# Reading a Minibinder Interface, One Substitution at a Time

The target is an STAS/SEC14 domain-containing protein from Alteromonadaceae.

Target sequence: MQETAHGNFSIEVDGRLLINRYSEGFNIVGINALTSALLDAAKSLDKWVLLQLPEPSAGLTNDAIPVMLHAYNQLQKAGCVAVGLHDNSLFVRAGYTHKGITVTLPFLIDKEESKLRSWLMARLDD

Starting minibinder sequence: LSEESGRRILTRELVSEDGKVKATLTYDRRTKRLDVEFEGDPSNPEVFLEFLGRILSAVINLQINYGPPSREQQRENIRRLQEAVLRFLAQ

Co-folded model of the target and the binder:
Amino acid sequence: MQETAHGNFSIEVDGRLLINRYSEGFNIVGINALTSALLDAAKSLDKWVLLQLPEPSAGLTNDAIPVMLHAYNQLQKAGCVAVGLHDNSLFVRAGYTHKGITVTLPFLIDKEESKLRSWLMARLDD
Amino acid sequence: LSEESGRRILTRELVSEDGKVKATLTYDRRTKRLDVEFEGDPSNPEVFLEFLGRILSAVINLQINYGPPSREQQRENIRRLQEAVLRFLAQ
């Protein structure tokens, strides 16, 4: 019996900026669904950046965190040059802090969404 | 196994890797409300952060197996879990 995807997300495309809002708990299947949706949303873009905006309710299961960290490498191979993550959920921040962020693309976590947006747009100019 | 599968109120107990923290999860299959209670000593932050991941995994597995909440109820469940964590860490 296969698990169903858990976790809620949306993706908005604003030029070369993808904005991913998400909430509730993500299992591995949910992270894979999110990753596929991001890749689909960016498939016509050769260079893009990702802004992730978890709601306070968001979180990832312990086994989904390394899957998400690996997924950033997939996004990078598909043209993503930076990820900004809004520090808005205790469980998202706790999970990433515990596992460490071991991705090769530029990655910034910050409580200020405006700082993330400015930083991401600067990465597009590189 | 089959006795618990017929119960309205489901309970899970988890213990941290160092044995110093216990979490008791209570899930009401009718209302889809989650309650979590902590006890013990969370002074090792690496162990406690790993433990939080196990708790979220257990919550999601309960909900998959026994009936998921509405989106609104899940937001409330996770908010309440986050508040319980913060209260536990503040003591």

Every structure and every binding outcome below is computed; nothing here has been measured.

## S57K

The starting design is the first current lead. S57 sits in the middle of the binder's first helix, where it rests against target T61 and its side chain hydrogen-bonds to the backbone of target N62. The substitution replaces this small polar residue with a long, positively charged one.

Against the target, the S57K interface is likely equal to that of the current lead, which stays as it is. K57 still touches T61 and gives up the hydrogen bond to N62, but it forms a salt bridge with target D63. The likely reading is an even trade, one polar interaction for another.

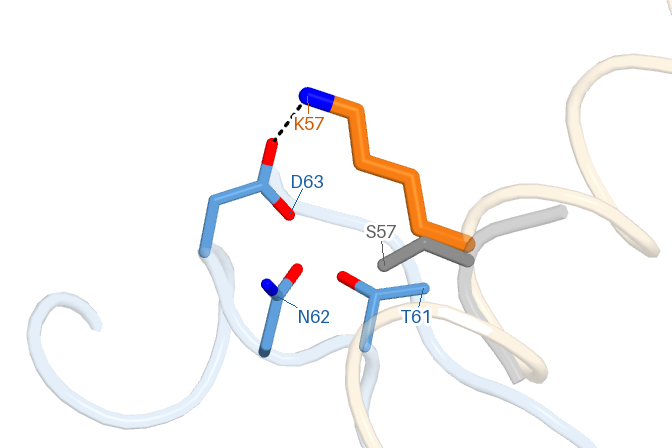
Close-up of S57K with target residues T61, N62 and D63; the old side chain is gray, the new one orange and the target's residues blue. These views use one predicted model apiece and draw its polar contacts as dashes; a bond that most other predictions lack is treated as absent in the text.

## L56M + I78M

Two nonpolar residues become methionine. L56, on the first helix, lies against target G59 and L60. I78, on the second helix, lies against target S57 and F91.

The L56M + I78M variant is predicted to gain affinity for the target, and both substitutions carry forward. M56 keeps its neighbors and adds F91, while M78 leaves S57 and F91 for E24. Nearby, the binder's R75 gains a hydrogen bond to target S23. Methionine's long nonpolar side chain plausibly suits the aromatic F91, but the two changes arrive together and neither can claim the gain.

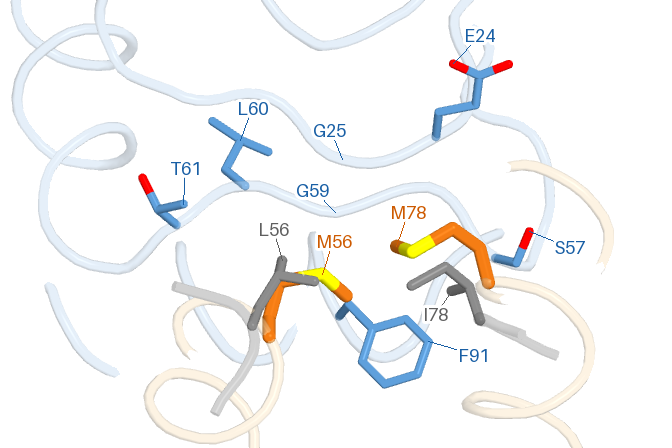
Close-up of L56M and I78M with target residues E24, G25, S57, G59, L60, T61 and F91.

## G53S + I60T + N61D

All three positions are on the first helix. G53 makes only light contact with target N62, I60 nestles against target G25 and T61, and N61 grazes target Q2.

Introduced into the binder, G53S + I60T + N61D gives a predicted affinity that is compromised, so the current lead stands. S53 gains a hydrogen bond to N62, but T60 keeps only T61, and D61 has no lasting contact. The smaller, more polar threonine probably fills the site at 60 less well, though this trio cannot say which substitution does the harm.

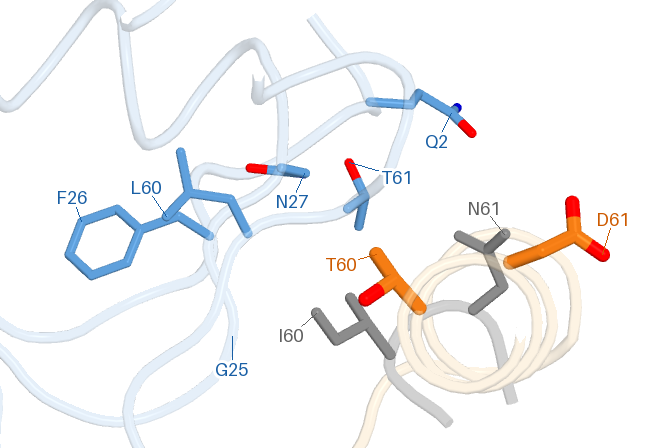
Close-up of I60T and N61D with target residues Q2, G25, F26, N27, L60 and T61.

## L49V + Q74N + R75A

L49, near the start of the first helix, lies against target A94. On the second helix, Q74 touches target E24, and R75 does much more: it hydrogen-bonds to target S23 and forms salt bridges with target E24 and E55.

Against the target, this variant's interface is likely worse than that of the current lead, which is kept. V49 holds A94 and adds H98, and N74 still reaches E24. A75 merely brushes target S57. Losing a positive charge that faces two acidic residues is the likeliest cost, although the three changes are not separated.

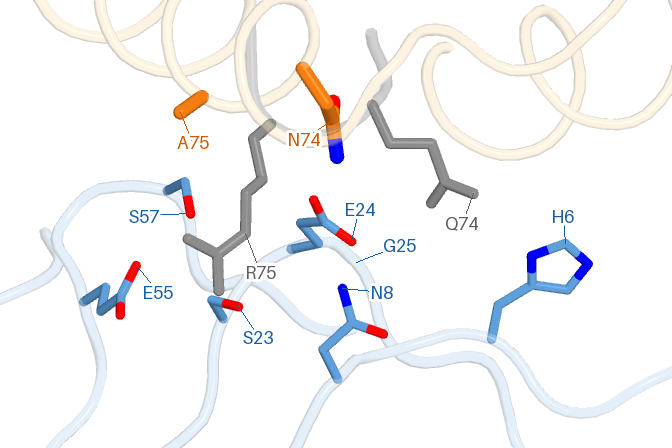
Close-up of R75A and Q74N with target residues H6, N8, S23, E24, G25, E55 and S57.

## R75L + L81K + L86F

Here R75, with the same polar contacts as before, becomes nonpolar. L81, further along the second helix, lies against target F91 and becomes charged. L86, near the end of that helix, has no lasting target contact.

The R75L + L81K + L86F variant is predicted to lose a great deal of affinity for the target, and nothing is carried forward. The model finds no trustworthy placement for any of the three new side chains, so there are no new contacts to interpret. One plausible inference is a mismatch of character: R75L removes a charge beside acids, and L81K puts one beside an aromatic ring.

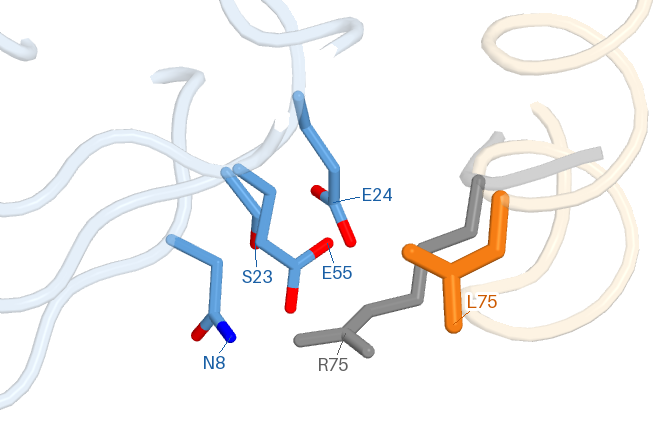
Close-up of R75L, with the variant laid onto the earlier design's pose, near target residues N8, S23, E24 and E55.

## S16N + G53S + Q74W

S16 is in a loop with no lasting target contact. G53 grazes target N62. Q74 touches target E24 and now becomes a large aromatic residue.

Introduced into the binder, S16N + G53S + Q74W gives a predicted affinity that is improved, and all three substitutions join the current lead. W74 covers target E24 and G25, and its side chain hydrogen-bonds to the backbone of target S57. S53 hydrogen-bonds to N62 and touches H98, while N16 still contacts nothing. The whole pose shifts, bringing the binder's I60 onto target G59 and L60, at the cost of R75's bond to S23. Tryptophan's large surface is a likely contributor, but the credit remains shared.

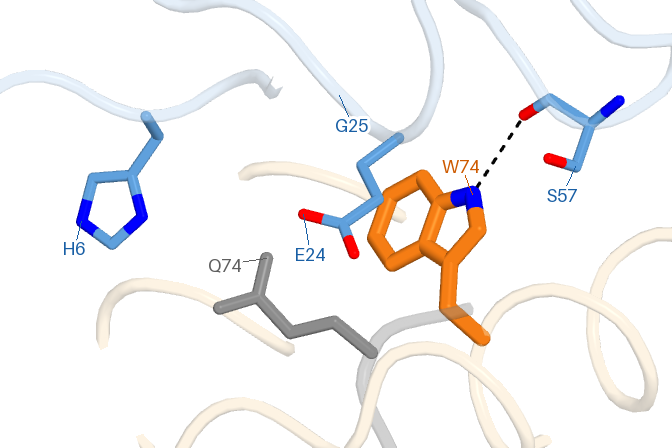
Close-up of Q74W with target residues H6, E24, G25 and S57.

## I64L + Q82L

I64, near the end of the first helix, lies against target H6. Q82, on the second helix, lightly touches target F91.

Against the target, the I64L + Q82L interface is likely worse than that of the current lead, which is unchanged. Yet L64 still meets H6, and L82 still touches F91 lightly, now with L90 as well. These contacts do not explain the loss.

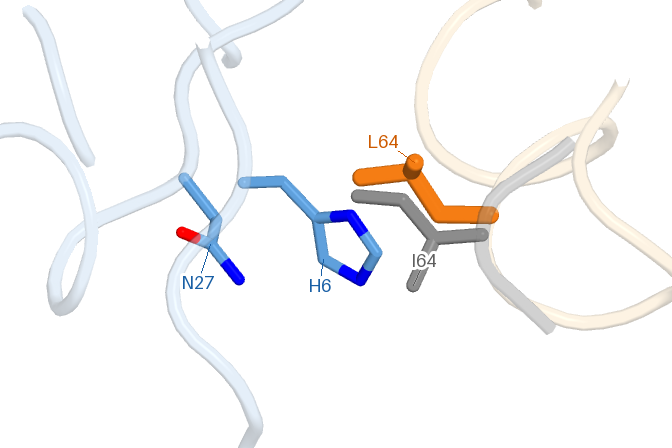
Close-up of I64L with target residues H6 and N27.

## N61D

This substitution returns alone. In the current lead, N61 on the first helix makes slight contact with target T61. Aspartate is similar in size but carries a negative charge.

The N61D variant is predicted to lose affinity for the target, and N61 is retained. D61 has no lasting target contact, and two neighboring hydrogen bonds disappear: S53's to target N62, and S57's to the backbone of N62. A likely reason is that the new charge finds no partner here.

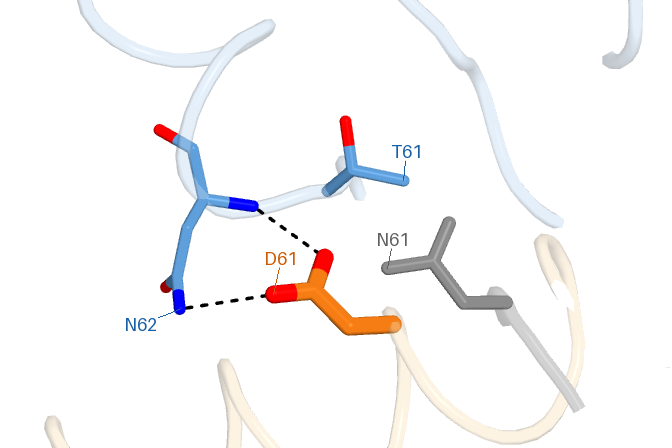
Close-up of N61D with target residues T61 and N62.

## M78I

After the shift in pose, M78 on the second helix lies against target S57 and F91. This substitution restores the isoleucine of the starting design, while M56 stays in place.

Introduced into the binder, M78I gives a predicted affinity that is improved, and I78 becomes part of the current lead. It touches the same two residues, S57 and F91, so the contact list does not account for the gain. The more compact, branched side chain may simply fit better beside F91.

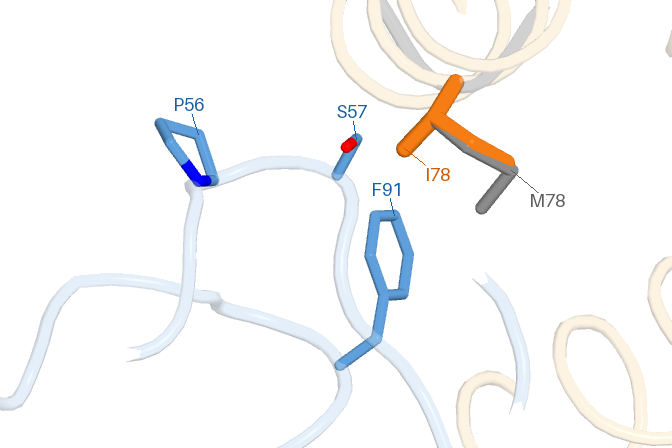
Close-up of M78I with target residues P56, S57 and F91.

## M56K + I64L + I78A

M56 lies against target G59 and F91, I64 against target H6, and I78 against target S57 and F91. The variant puts a charge at 56, reshapes 64 and trims 78.

Against the target, this interface is likely equal to that of the current lead, which stays as it is. The side chain of K56 hydrogen-bonds to the backbone of target P56 and A58 and still touches F91. L64 adds G25 to H6. A78 loses F91 but meets P56 and S57. Elsewhere, the binder's E50 lets go of H98 and S53 loses its bond to N62. Gains and losses may roughly cancel.

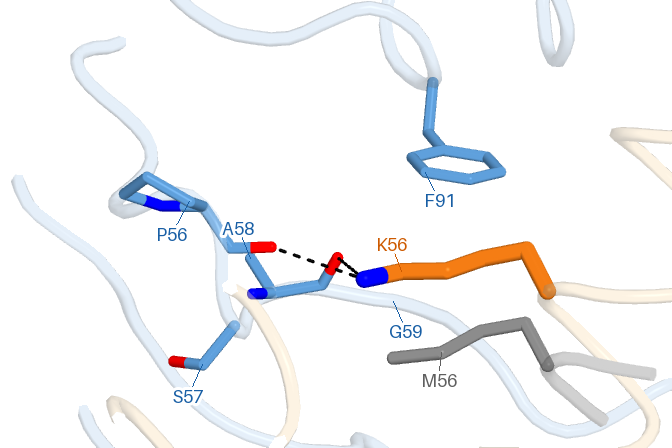
Close-up of M56K with target residues P56, S57, A58, G59 and F91.

## I60T

Now I60 changes alone. In the current lead it sits against four target residues: G25, G59, L60 and T61.

The I60T variant is predicted to lose affinity for the target, so I60 remains. T60 keeps G25, L60 and T61 but drops G59. Around it, S53 trades its hydrogen bond to N62 for contact with A94, and S57 no longer rests against T61. The likely reason is that threonine offers less nonpolar surface to this part of the target.

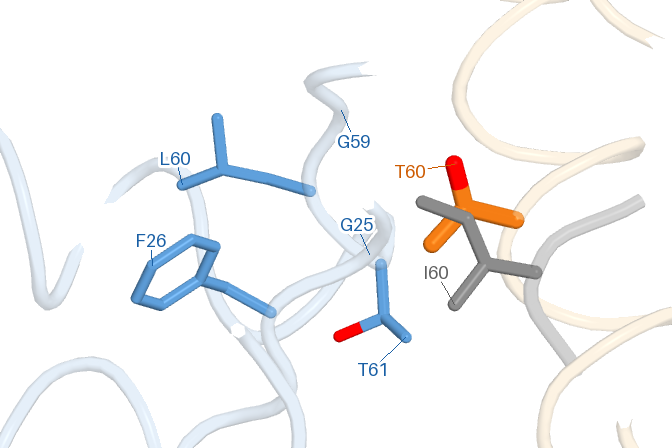
Close-up of I60T with target residues G25, F26, G59, L60 and T61.

## I60L + R71M + Q82N

I60 keeps the four neighbors just described. R71, at the start of the second helix, forms a salt bridge with target E24. Q82 lightly touches target L90 and F91.

Introduced into the binder, I60L + R71M + Q82N gives a predicted affinity that is severely compromised, and the current lead stands. L60 loses G59, M71 touches E24 without the salt bridge, and N82 keeps the same faint contacts. Removing the positive charge opposite E24 is a reasonable suspect, but not an isolated one.

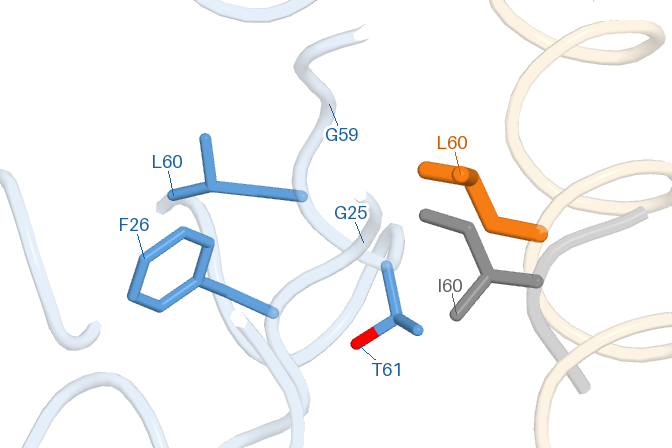
Close-up of I60L with target residues G25, F26, G59, L60 and T61.

## N61D, Revisited

The same single substitution is now made in the lead that carries I78. N61 again only grazes target T61.

Against the target, the N61D interface is likely far worse than that of the current lead, so N61 stays. D61 loses the light touch on T61. That is a small change for so large a predicted drop; an unpartnered negative charge fits the direction, but the contacts do not explain the size.

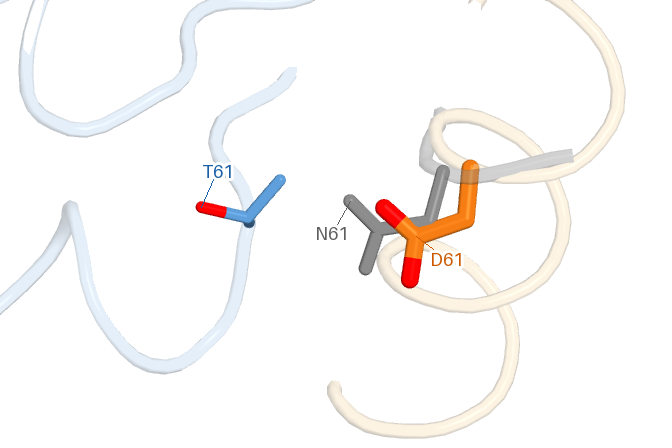
Close-up of N61D with target residue T61.

## L49M + L52P + R54M

On the first helix, L49 lies against target A94, L52 against target L90, and R54 barely meets target N62.

The L49M + L52P + R54M variant is predicted to lose a great deal of affinity for the target, and none of it is kept. The new residues do find contacts: M49 touches A94, T97 and H98, and P52 touches F91 and A94. But the binder's I60 loses G59 and L60, and S57 no longer rests against N62. Proline tends to disrupt helices, which may explain the disturbance, though the trio leaves this unproven.

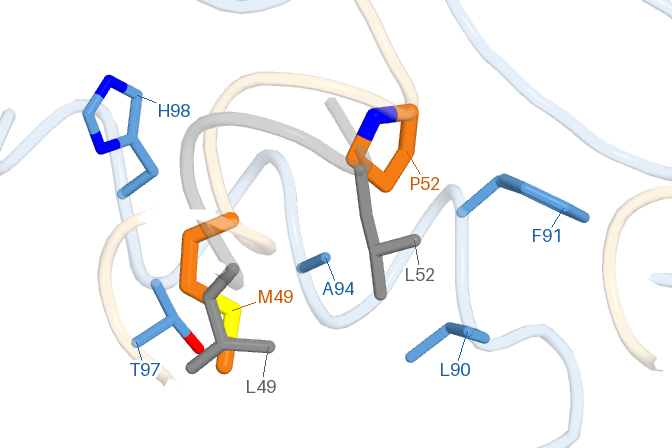
Close-up of L49M and L52P with target residues L90, F91, A94, T97 and H98.

## N44S

N44 is in the loop before the first helix and has no lasting target contact. One small polar residue replaces another.

Introduced into the binder, N44S gives a predicted affinity that is conserved, and the current lead keeps N44. S44 touches nothing on the target either, which fits the absence of an effect.

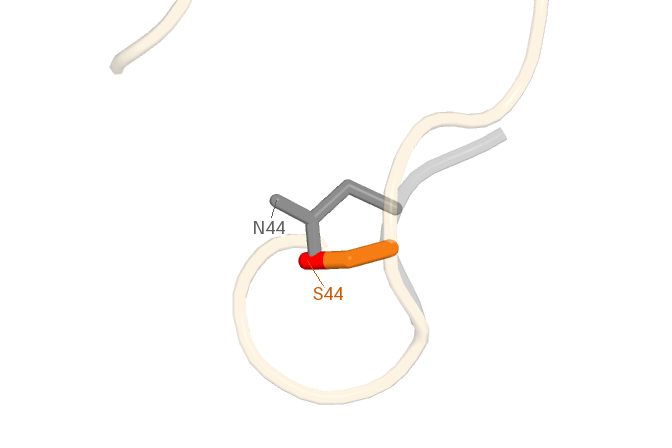
Close-up of N44S, with no target residue close enough to be drawn.

## E46H

E46 opens the first helix. In the starting design its backbone hydrogen-bonds to target H98, but in the current lead it has no lasting contact.

Against the target, the E46H interface is likely equal to that of the current lead, which is unchanged. H46 makes no lasting contact either, so the change of charge seems to matter little here.

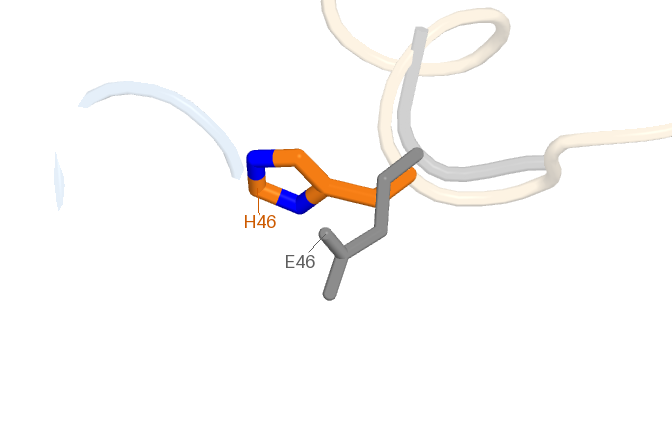
Close-up of E46H, with no target residue close enough to be drawn.

## Q82Y

Q82 grazes target L90 and F91. Tyrosine offers a larger, aromatic side chain with a hydroxyl group.

The Q82Y variant is predicted to keep the affinity of the current lead, which retains Q82. Y82 rests against target P56, L90 and F91, and its side chain hydrogen-bonds to the backbone of P56 and L90. The lesson is worth remembering: a longer contact list need not bring a predicted gain.

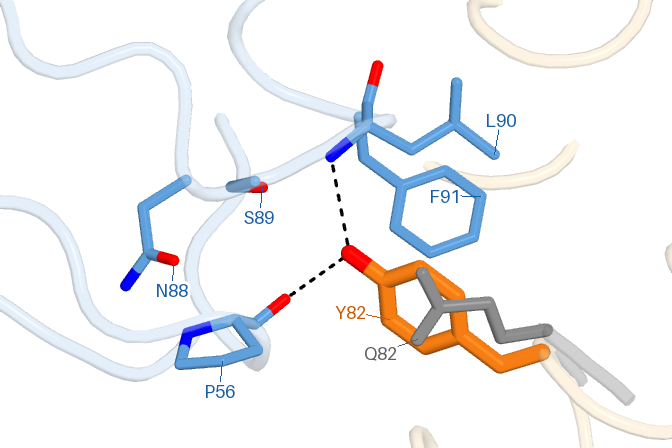
Close-up of Q82Y with target residues P56, N88, S89, L90 and F91.

## S53D + I60L + N61D

S53 hydrogen-bonds to target N62, I60 sits against target G25, G59, L60 and T61, and N61 touches T61 lightly. Two of the three changes add negative charge.

Introduced into the binder, S53D + I60L + N61D gives a predicted affinity that is severely compromised, so the current lead stands. D53 does gain a salt bridge with target K99, but L60 loses G59 and D61 has no lasting contact. Whatever the new salt bridge offers, it does not appear to offset the rest.

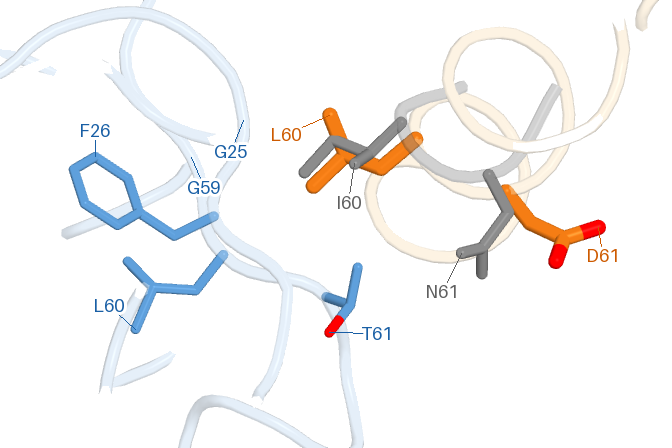
Close-up of I60L and N61D with target residues G25, F26, G59, L60 and T61.

## I60V + I78Y + L81E

I60 has its usual four neighbors, I78 lies against target S57 and F91, and L81 lies against F91.

Against the target, this interface is likely far worse than that of the current lead, which is kept. V60 retains only G25 and T61. Y78 moves to E24 and G25, and W74 loses both G25 and its hydrogen bond to the backbone of S57. E81 barely reaches F91, where a negative charge is probably a poor match for a nonpolar ring. The three effects remain entangled.

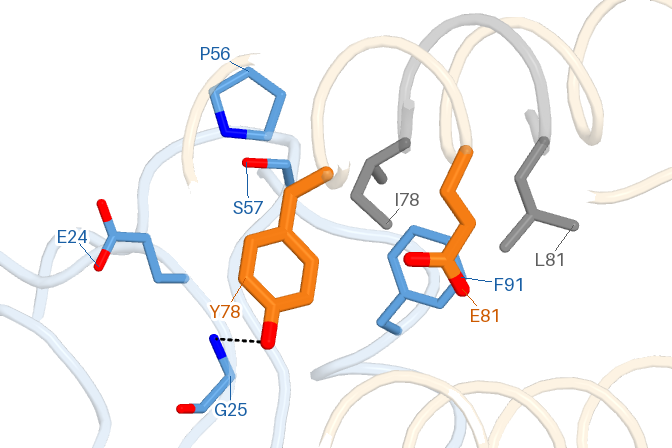
Close-up of I78Y and L81E with target residues E24, G25, P56, S57 and F91.

## The Final Design

The overall best is the lead established by M78I. It differs from the start by S16N, G53S, L56M and Q74W, with isoleucine back at 78, and its affinity is predicted to be far better than that of the starting design.

Final minibinder sequence: LSEESGRRILTRELVNEDGKVKATLTYDRRTKRLDVEFEGDPSNPEVFLEFLSRIMSAVINLQINYGPPSREQWRENIRRLQEAVLRFLAQ

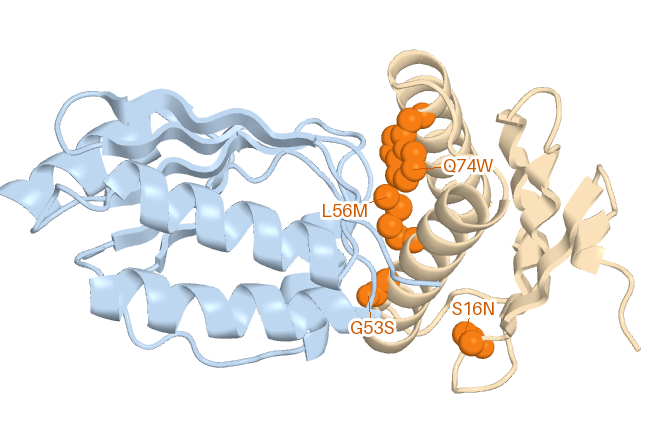
The whole final complex, with the target pale blue, the binder pale orange, and the side chains that differ from the start shown as orange spheres.

## What This Target Wants from a Binder

The predictions favor a nonpolar core on the first helix. Position 60 is the clearest case: isoleucine meets G25, G59, L60 and T61, threonine alone is predicted to be worse, and leucine and valine appear only in losing combinations. Leucine at 49 and 52 is the safer choice, since their replacements also appear only in losing groups. Position 56 is more tolerant: methionine arrives in a favorable pair, and lysine in a trio that holds level.

Around F91, the predictions favor nonpolar side chains from the second helix. Isoleucine at 78 outperforms methionine when tested alone. Leucine at 81 is best left in place, because both charged replacements occur in strongly losing groups.

Near the acidic E24 and E55, the predictions favor arginine at 71 and 75, although no single substitution proves either one. Tryptophan at 74 adds broad contact beside them and belongs to an improving trio.

Polar positions need individual judgment. At 57, serine and lysine look equivalent. At 53, serine appears in both winning and losing groups, and aspartate only in a losing one. At 61, asparagine should stay: aspartate is predicted to be worse each time it is tried, twice on its own. Positions 44 and 46 seem free to vary, at least as tested.

What to avoid, then, is negative charge at 61, charge beside F91, loss of the arginines facing the acids, and proline within the first helix. The last three are cautions drawn from combined changes, not isolated effects.